A helical minibinder for an Acinetobacter phage tail fiber protein

Target, the tail fiber protein: MSVPEQIPYVGYVANGQTTEFPITFDLHDPEYLIVTVNKEIPVVGTYTVDMNALKVVFATAPTDGTQVELYRETELNRDTNYQKYDNSFRPEAVNYDFDKIWHVLQEQDMIDAELLARLK

Starting binder, 91 residues: NNFPPETNRVLRQSIRKMRRAIPFLQEILQALLDDRAVERRKRIRAARAGDRRRERKYRRNEQFLSRHIRTRRMLIRNLQINLAIAEVMDQ

Computed backbone of the complex, before any changes:
């Protein structure tokens, strides 16, 4: 298995003024994004995910020194259909599932990299 | 095992994720196999009807699916091996 090139994680230290935090990795669905504020899941409504701009937007800027972390946990389900109702094969659906597998492998690689570091 | 508690936590997290990922990949593999069978049936019908344009289209679809089937089998096998190693480490 080849090592994925992308790390599905980014961390920020808030400055008390910034409300927008970029998502630096691929993301198919905002529901796959995990946002923590000082290691805890914030209350619903604290932020929104802008999929067009690929960033997390806080309603109120997190206070200076707050640790804001973004990472991806891809849902392991399958909604794709490779055949269209008009009897046409859909290679783009196969490619979507392939990208999803790649995302899962990147997430696995991040865990295993942490494991390797702890084993040293 | 004699690993520190935090190391064991990460090891078990890795195992849990692989255990969930393998059935997901197997489901995708089965869908690819099923869809290749559909394209094969379409190709045979097109061939019997003398429709060379559709026959070539369905043949290309079969070839595309066969390439993906091969890579998915390989990924599943590699993940199964990695899981087995991790499970031995967890002992």
């Amino acid at each position: 298995m080849s090592v994925p090139e992308q790390i599905p994680y980014v961390g920020y230290v808030a400055n008390g003024q910034t409300t927008e935090f970029p998502i630096t990795f691929d993301l198919h669905d905002p529901e796959y994004l995990i946002v923590t504020v000082n290691k805890e899941i914030p209350v619903v409504g604290t932020y929104t995910v802008d999929m067009n701009a690929l960033k997390v937007v806080f309603a109120t800027a997190p206070t200076d020194g707050t640790q804001v972390e973004l990472y991806r946990e891809t849902e392991l389900n399958r909604d794709t259909n490779y055949q269209k109702y008009d009897n046409s094969f859909r290679p783009e659906a196969v490619n979507y599932d392939f990208d999803k597998i790649w995302h899962v492998l990147q997430e696995q690689d991040m865990i295993d990299a942490e494991l390797l570091a702890r084993l040293k | 095992n004699n690993f520190p508690p935090e190391t064991n936590r990460v090891l078990r997290q890795s195992i849990r994720k692989m255990r969930r990922a393998i059935p997901f990949l197997q489901e995708i593999l089965q869908a690819l196999l099923d869809d290749r069978a559909v394209e094969r049936r379409k190709r045979i019908r097109a061939a019997r009807a003398g429709d060379r344009r559709r026959e070539r289209k369905y043949r290309r679809n079969e070839q595309f699916l066969s390439r993906h089937i091969r890579t998915r089998r390989m990924l599943i096998r590699n993940l199964q091996i990695n899981l087995a190693i991790a499970e031995v480490m967890d002992q």

The site ran along a helical stretch of the target and its adjoining loops. Target residues L76, Y82, F89, V94, F98, I101, L105, I111, L115 and L119 offered nonpolar surface, interspersed with polar groups such as R78, Q83, E107 and Q108. The binder's first helix followed the length of this site, while its second lay mainly against the part from F89 to L105.

All structures and effects on binding were computed, and none was tested by experiment. Each trial made substitutions in the template, meaning the best design up to that point, and was compared with it. Substitutions always refer to the binder.

Trial 1 combined L25N, N61W and N78Y. Binder L25 had rested on target I101 and N61 on target F89, while N78 had no steady partner. The variant was predicted to be a far weaker binder than the template. It could not be placed reliably on the target. Putting an amide against isoleucine may have been costly, but the three effects could not be separated.

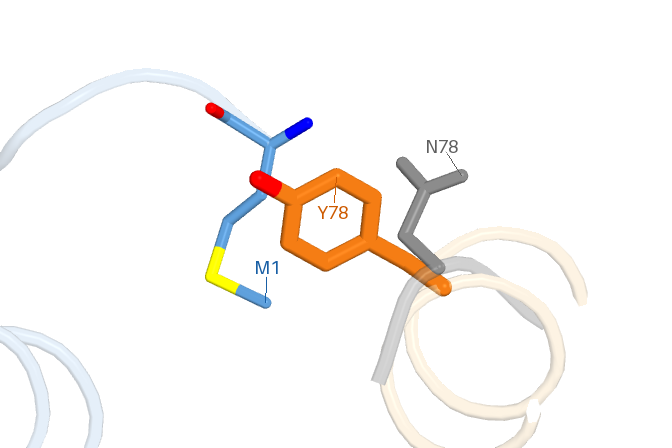
N78Y and target M1, with the variant overlaid on the template's pose, the old side chain gray, the new one orange and target residues blue. Dashes in these pictures mark polar contacts in a single prediction; the text follows the consensus of the predictions, so the two can differ.

Trial 2 made A21T in the first helix, where alanine only grazed target L76 and V104. The modeled hold on the target was firmer, and the variant became the template. Threonine settled against V104, suggesting that its branched side chain filled space that alanine had left open.

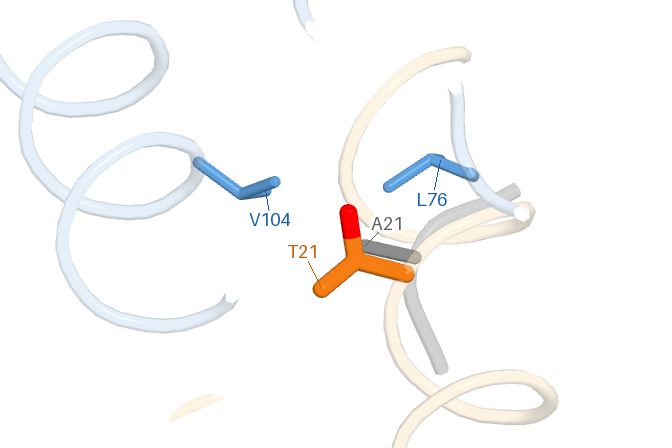
A21T with target L76 and V104.

Trial 3 introduced A31W, D34H and D35N. Binder A31 and D35 had both touched target Y82, D35 also hydrogen-bonded to target Q83, and D34 made no lasting contact. The variant was expected to bind far less tightly than the template. No dependable complex emerged. Tryptophan may have crowded Y82, although it was not tested alone.

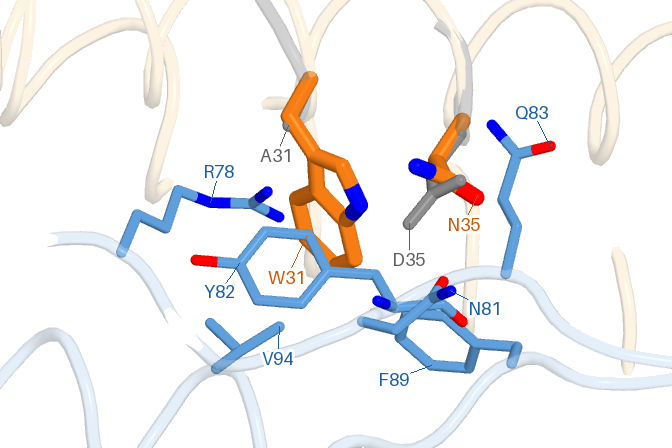
A31W and D35N overlaid on the template's pose, near target Y82, Q83 and F89.

Trial 4 placed R20I in the first helix, where arginine had brushed target L76. With it, the binder appeared in the model to match the template, which was retained. Isoleucine made fuller contact with L76, but this extra nonpolar packing apparently counted for little.

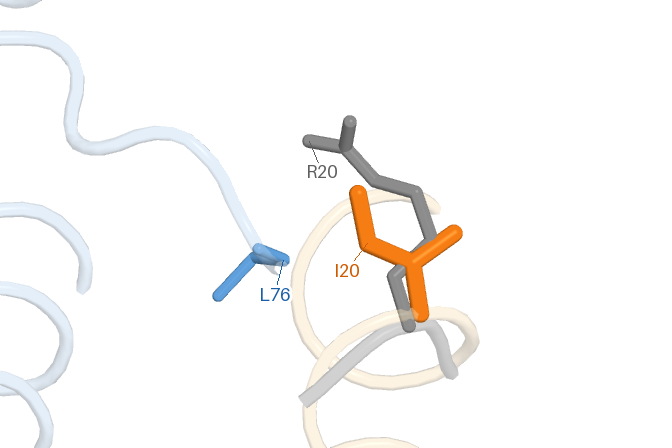
R20I beside target L76.

Trial 5 made L11I, at a first-helix leucine lying against target L115. The result was a far weaker predicted binder, with no reliable placement. Isoleucine is just as large and nonpolar as leucine but branches nearer the backbone, so this position probably depended on shape.

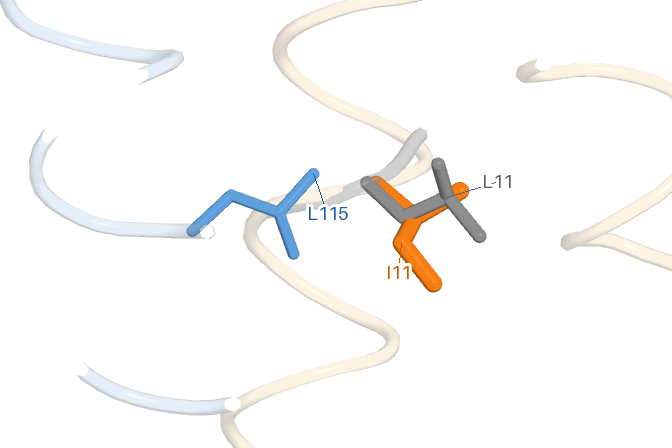
L11I beside target L115.

Trial 6 paired K17S with L75I. Binder K17 had lain along target E107 and Q108, forming a salt bridge with E107, and L75 had met target L105. The computed hold was looser than the template's. Serine hydrogen-bonded to Q108 and isoleucine still reached L105. The lost salt bridge was a plausible cause, though L75I may have contributed.

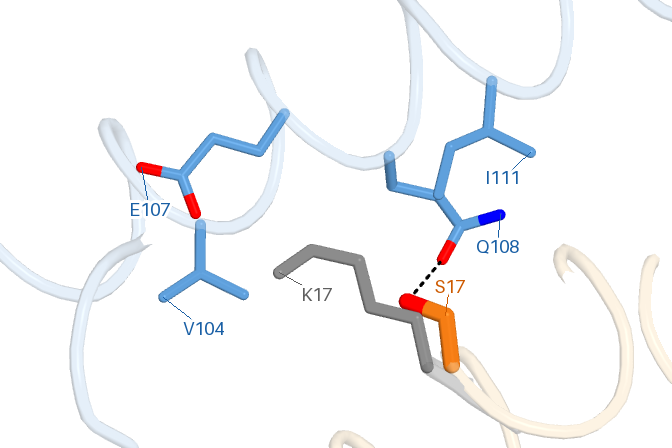
K17S with target V104, E107, Q108 and I111.

Trial 7 joined L25Y and L65V, replacing leucines that touched target I101 and F89, respectively. The variant was expected to bind much less tightly, and its position on the target was unresolved. Tyrosine may have been too bulky beside I101, or valine, a poorer helix former, may have unsettled the second helix.

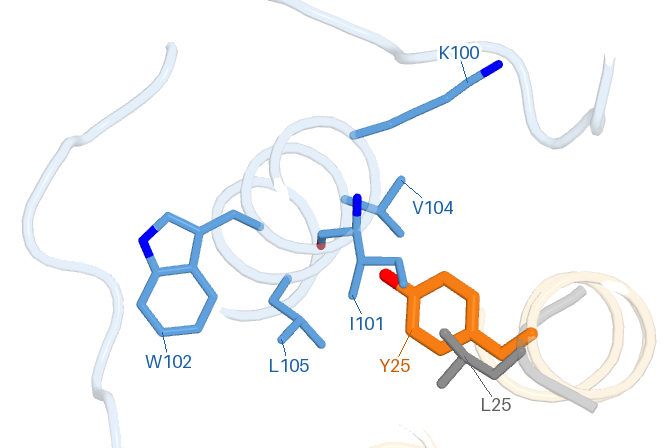
L25Y overlaid on the template's pose, near target K100, I101 and V104.

Trial 8 combined V10D, K17Y and H68L. Binder V10 had contacted target E114 and L115, K17 had paired with target E107, and H68 had met target V94 and F98. The binder was predicted to fall far short of the template. No trustworthy arrangement was found. Placing an acid near E114 and removing the charge opposite E107 could both have hurt.

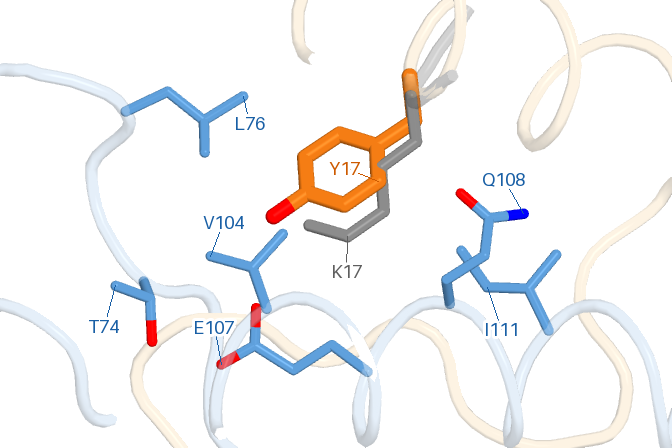
K17Y overlaid on the template's pose, near target E107, Q108 and I111.

Trial 9 made R9E, D34Q and L65W. Binder R9 had been near the similarly charged target R118, D34 lacked a steady partner, and L65 touched target F89. This was computed to be a much weaker binder, without a settled placement. Reversing the charge should have eased repulsion, so a bulky tryptophan beside F89 was a reasonable but unproven suspect.

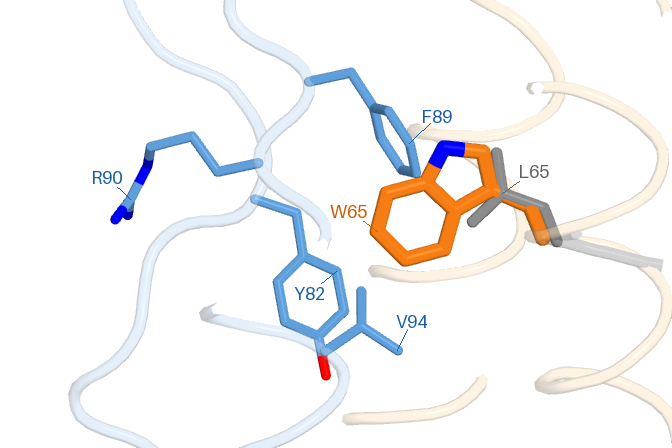
L65W overlaid on the template's pose, near target Y82, F89, R90 and V94.

Trial 10 made L25A alone, shortening the side chain that met target I101. The predicted hold was far looser, and the binder could not be positioned with confidence. Every variant that replaced L25 had fared badly, and this one isolated the position. Leucine probably supplied a nonpolar surface of the size needed against I101.

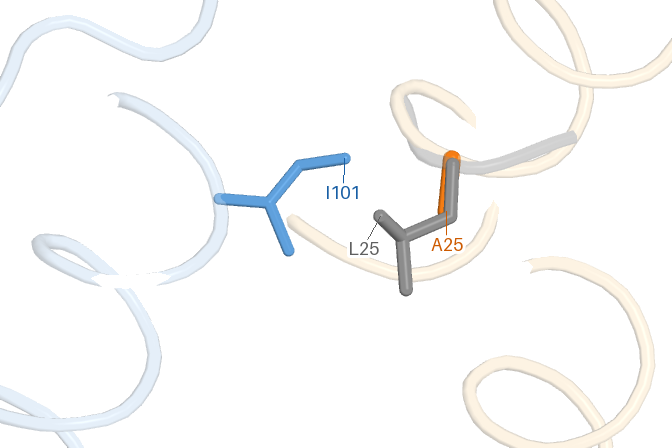
L25A overlaid on the template's pose, beside target I101.

Trial 11 paired Q13K with R72V. Binder Q13 had leaned on target I111, and R72, in the second helix, on target F98 and I101. The variant was expected to bind more tightly and became the template. Lysine kept the I111 contact and valine kept F98, while binder E27, I28 and L32 gained contacts with target R78, D97 and F98, respectively. Removing a long, charged side chain from a nonpolar patch may have let the first helix settle closer, though neither substitution was isolated.

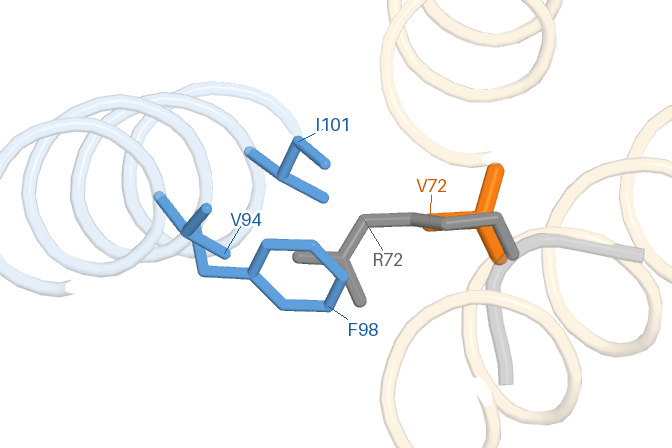
R72V with target V94, F98 and I101.

Trial 12 introduced L11R, F24T and L25E. The leucines had touched target L115 and I101, and binder F24 had nestled among target L76, N77, R78 and K100. In the model, the binder greatly underperformed the template and found no reliable position. Charges at two sensitive leucine positions could have accounted for this, leaving the cost of F24T unknown.

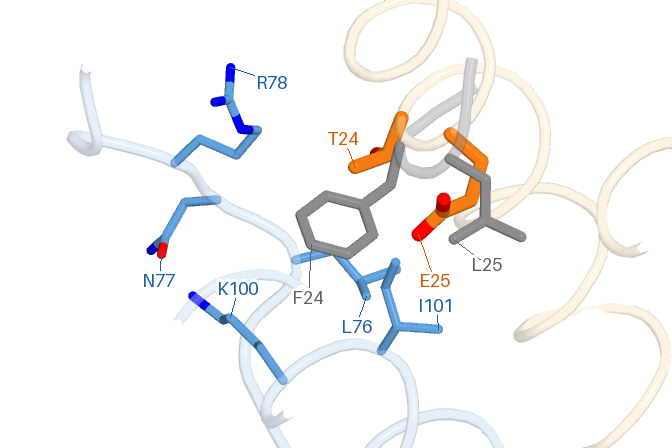
F24T and L25E overlaid on the template's pose, near target L76, N77, R78, K100 and I101.

Trial 13 combined E6G, D35S and L75R. Binder E6, in a loop, had skimmed target R118, D35 had met target Y82 and Q83, and L75 had touched target W102 and L105. The variant was a stronger predicted binder and became the template. Glycine stayed marginal to R118, serine lay against Y82 and hydrogen-bonded to Q83, and arginine retained L105. Binder V10 gained target R118 and V38 gained target Q83, while binder T7, V72 and M89 lost target R118, F98 and L119, respectively. A small, neutral residue may have suited the Y82 loop, but the gain belonged to the set.

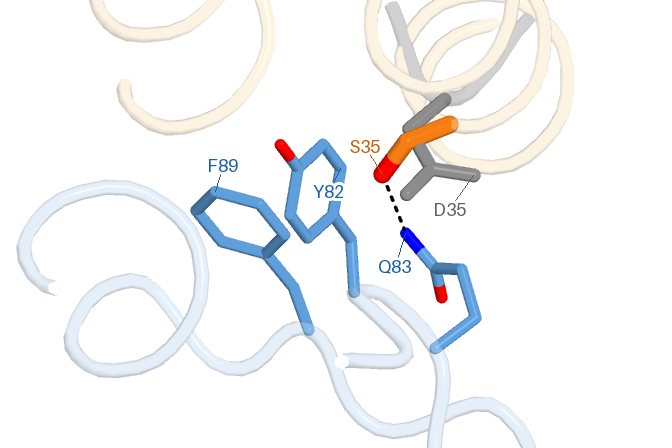
D35S with target Y82, Q83 and F89.

Trial 14 made R20L, F64P and L65H. Binder R20 had rested on target L76, F64 on target F89, P91 and V94, and L65 on F89. The modeled hold was neither firmer nor looser, so the template stayed. Leucine only grazed L76, proline made no steady contact, and histidine kept F89. Binder V72 regained target F98, and E27 lost a salt bridge to target R78. The contacts did not explain why losing an aromatic ring for a helix-disrupting proline was tolerated.

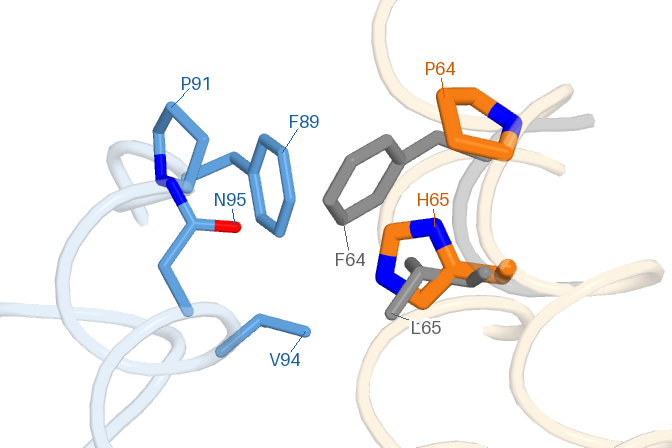
F64P and L65H with target F89, P91, V94 and N95.

Trial 15 made S14L, replacing a first-helix serine hydrogen-bonded to target Q108 and D112. The variant was expected to bind about as tightly as the template and was not kept. Leucine lay against target Q108 and I111, while binder K17 lost its packing against target V104, E107 and Q108. New nonpolar contact may have offset the losses.

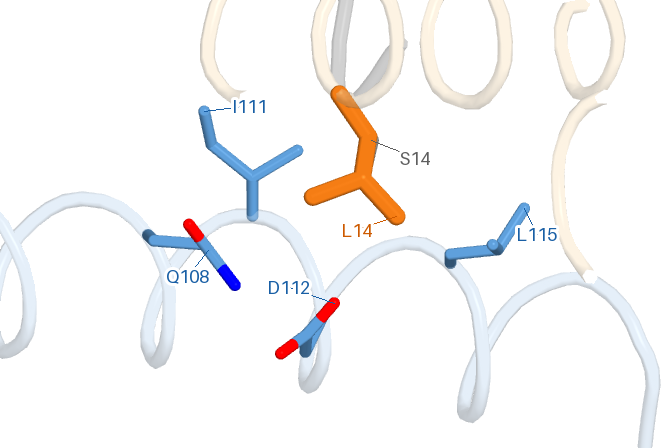
S14L with target Q108, I111, D112 and L115.

Trial 16 paired R9M with V38L. Binder R9 had sat near target R118, and V38 against target Q83. The binder was predicted to match the template, which remained in place. Methionine found no steady partner and leucine kept Q83, suggesting that repulsion between the arginines had been a minor burden.

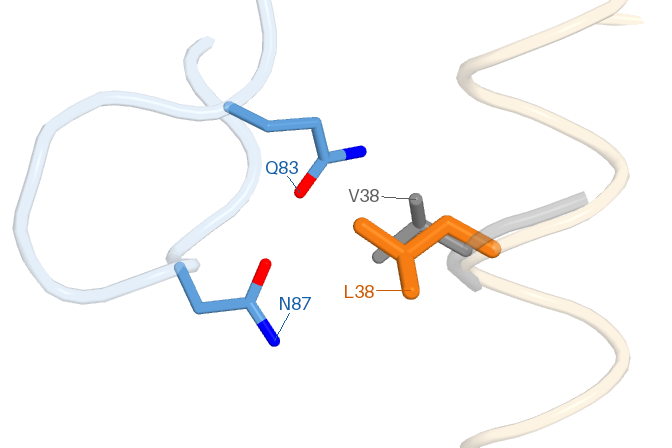
V38L with target Q83 and N87.

Trial 17 combined G6E, S35A and H68S. Binder G6 had scarcely reached target R118, S35 had engaged target Y82 and Q83, and H68 had touched target V94 and F98. The result was computed to be a comparable binder and was not adopted. Glutamate remained peripheral, alanine kept Y82 without the Q83 hydrogen bond, and serine kept only F98. Binder T7 replaced V10 against R118, and V72 regained F98. Neither the glycine nor that hydrogen bond seemed essential.

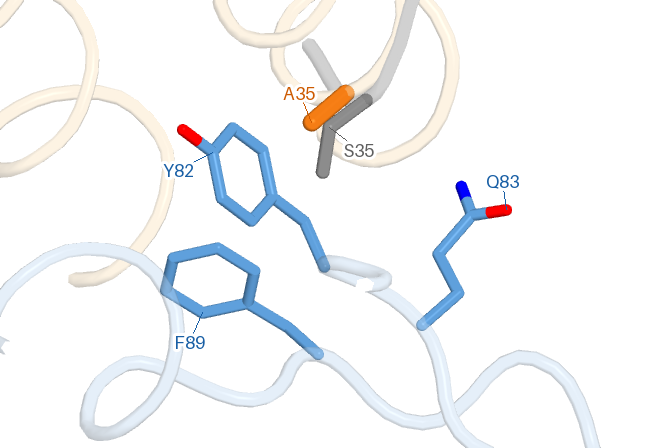
S35A with target Y82, Q83 and F89.

Trial 18 made R20M, where arginine lay against target L76. The predicted hold was about the same, and the template stood. Methionine preserved the contact. As with isoleucine and leucine here, the position seemed largely indifferent to losing its charge.

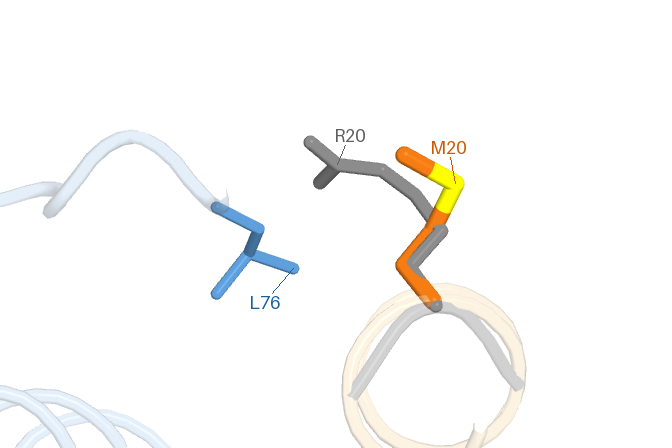
R20M beside target L76.

Trial 19 made F64W in the second helix, where phenylalanine covered target F89, P91 and V94. The variant was expected to bind about as tightly as the template and did not replace it. Tryptophan met the same residues, and binder V72 regained target F98. The larger ring apparently fitted without adding much.

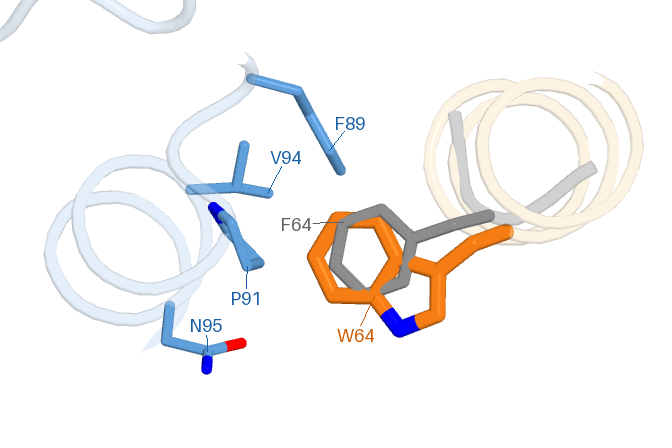
F64W with target F89, P91, V94 and N95.

The best design was that of trial 13, carrying E6G, Q13K, A21T, D35S, R72V and L75R. It was predicted to bind far better than the starting design, through a confidently modeled interface.

Final binder: NNFPPGTNRVLRKSIRKMRRTIPFLQEILQALLDSRAVERRKRIRAARAGDRRRERKYRRNEQFLSRHIRTVRMRIRNLQINLAIAEVMDQ

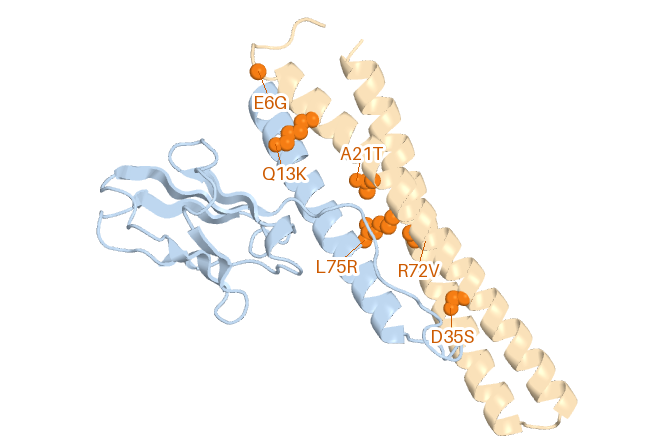
The final complex, with the target pale blue, the binder pale orange and side chains that differ from the start as orange spheres.

The predictions favored a binder with closely fitted nonpolar side chains along its first helix. The clearest preferences were for leucine at binder positions 11 and 25, against target L115 and I101, and threonine over alanine at 21, against target V104. Binder F24 among the target's L76 to R78 and K100, and binder K17 opposite target E107, also appeared worth keeping, although both were changed only alongside other residues. Valine at 72 beside target F98 and a small neutral residue at 35 beside target Y82 belonged to favored combinations, as did lysine at 13 and arginine at 75.

Binder positions 14, 20 and 64 accepted quite different side chains without predicted gain. The predictions argued against altering the branching at 11 or trimming the leucine at 25. Less certainly, they disfavored polar or charged groups at those positions, an acid at 10, and tryptophan at 31, 61 or 65 beside the target's aromatic loop residues Y82 and F89.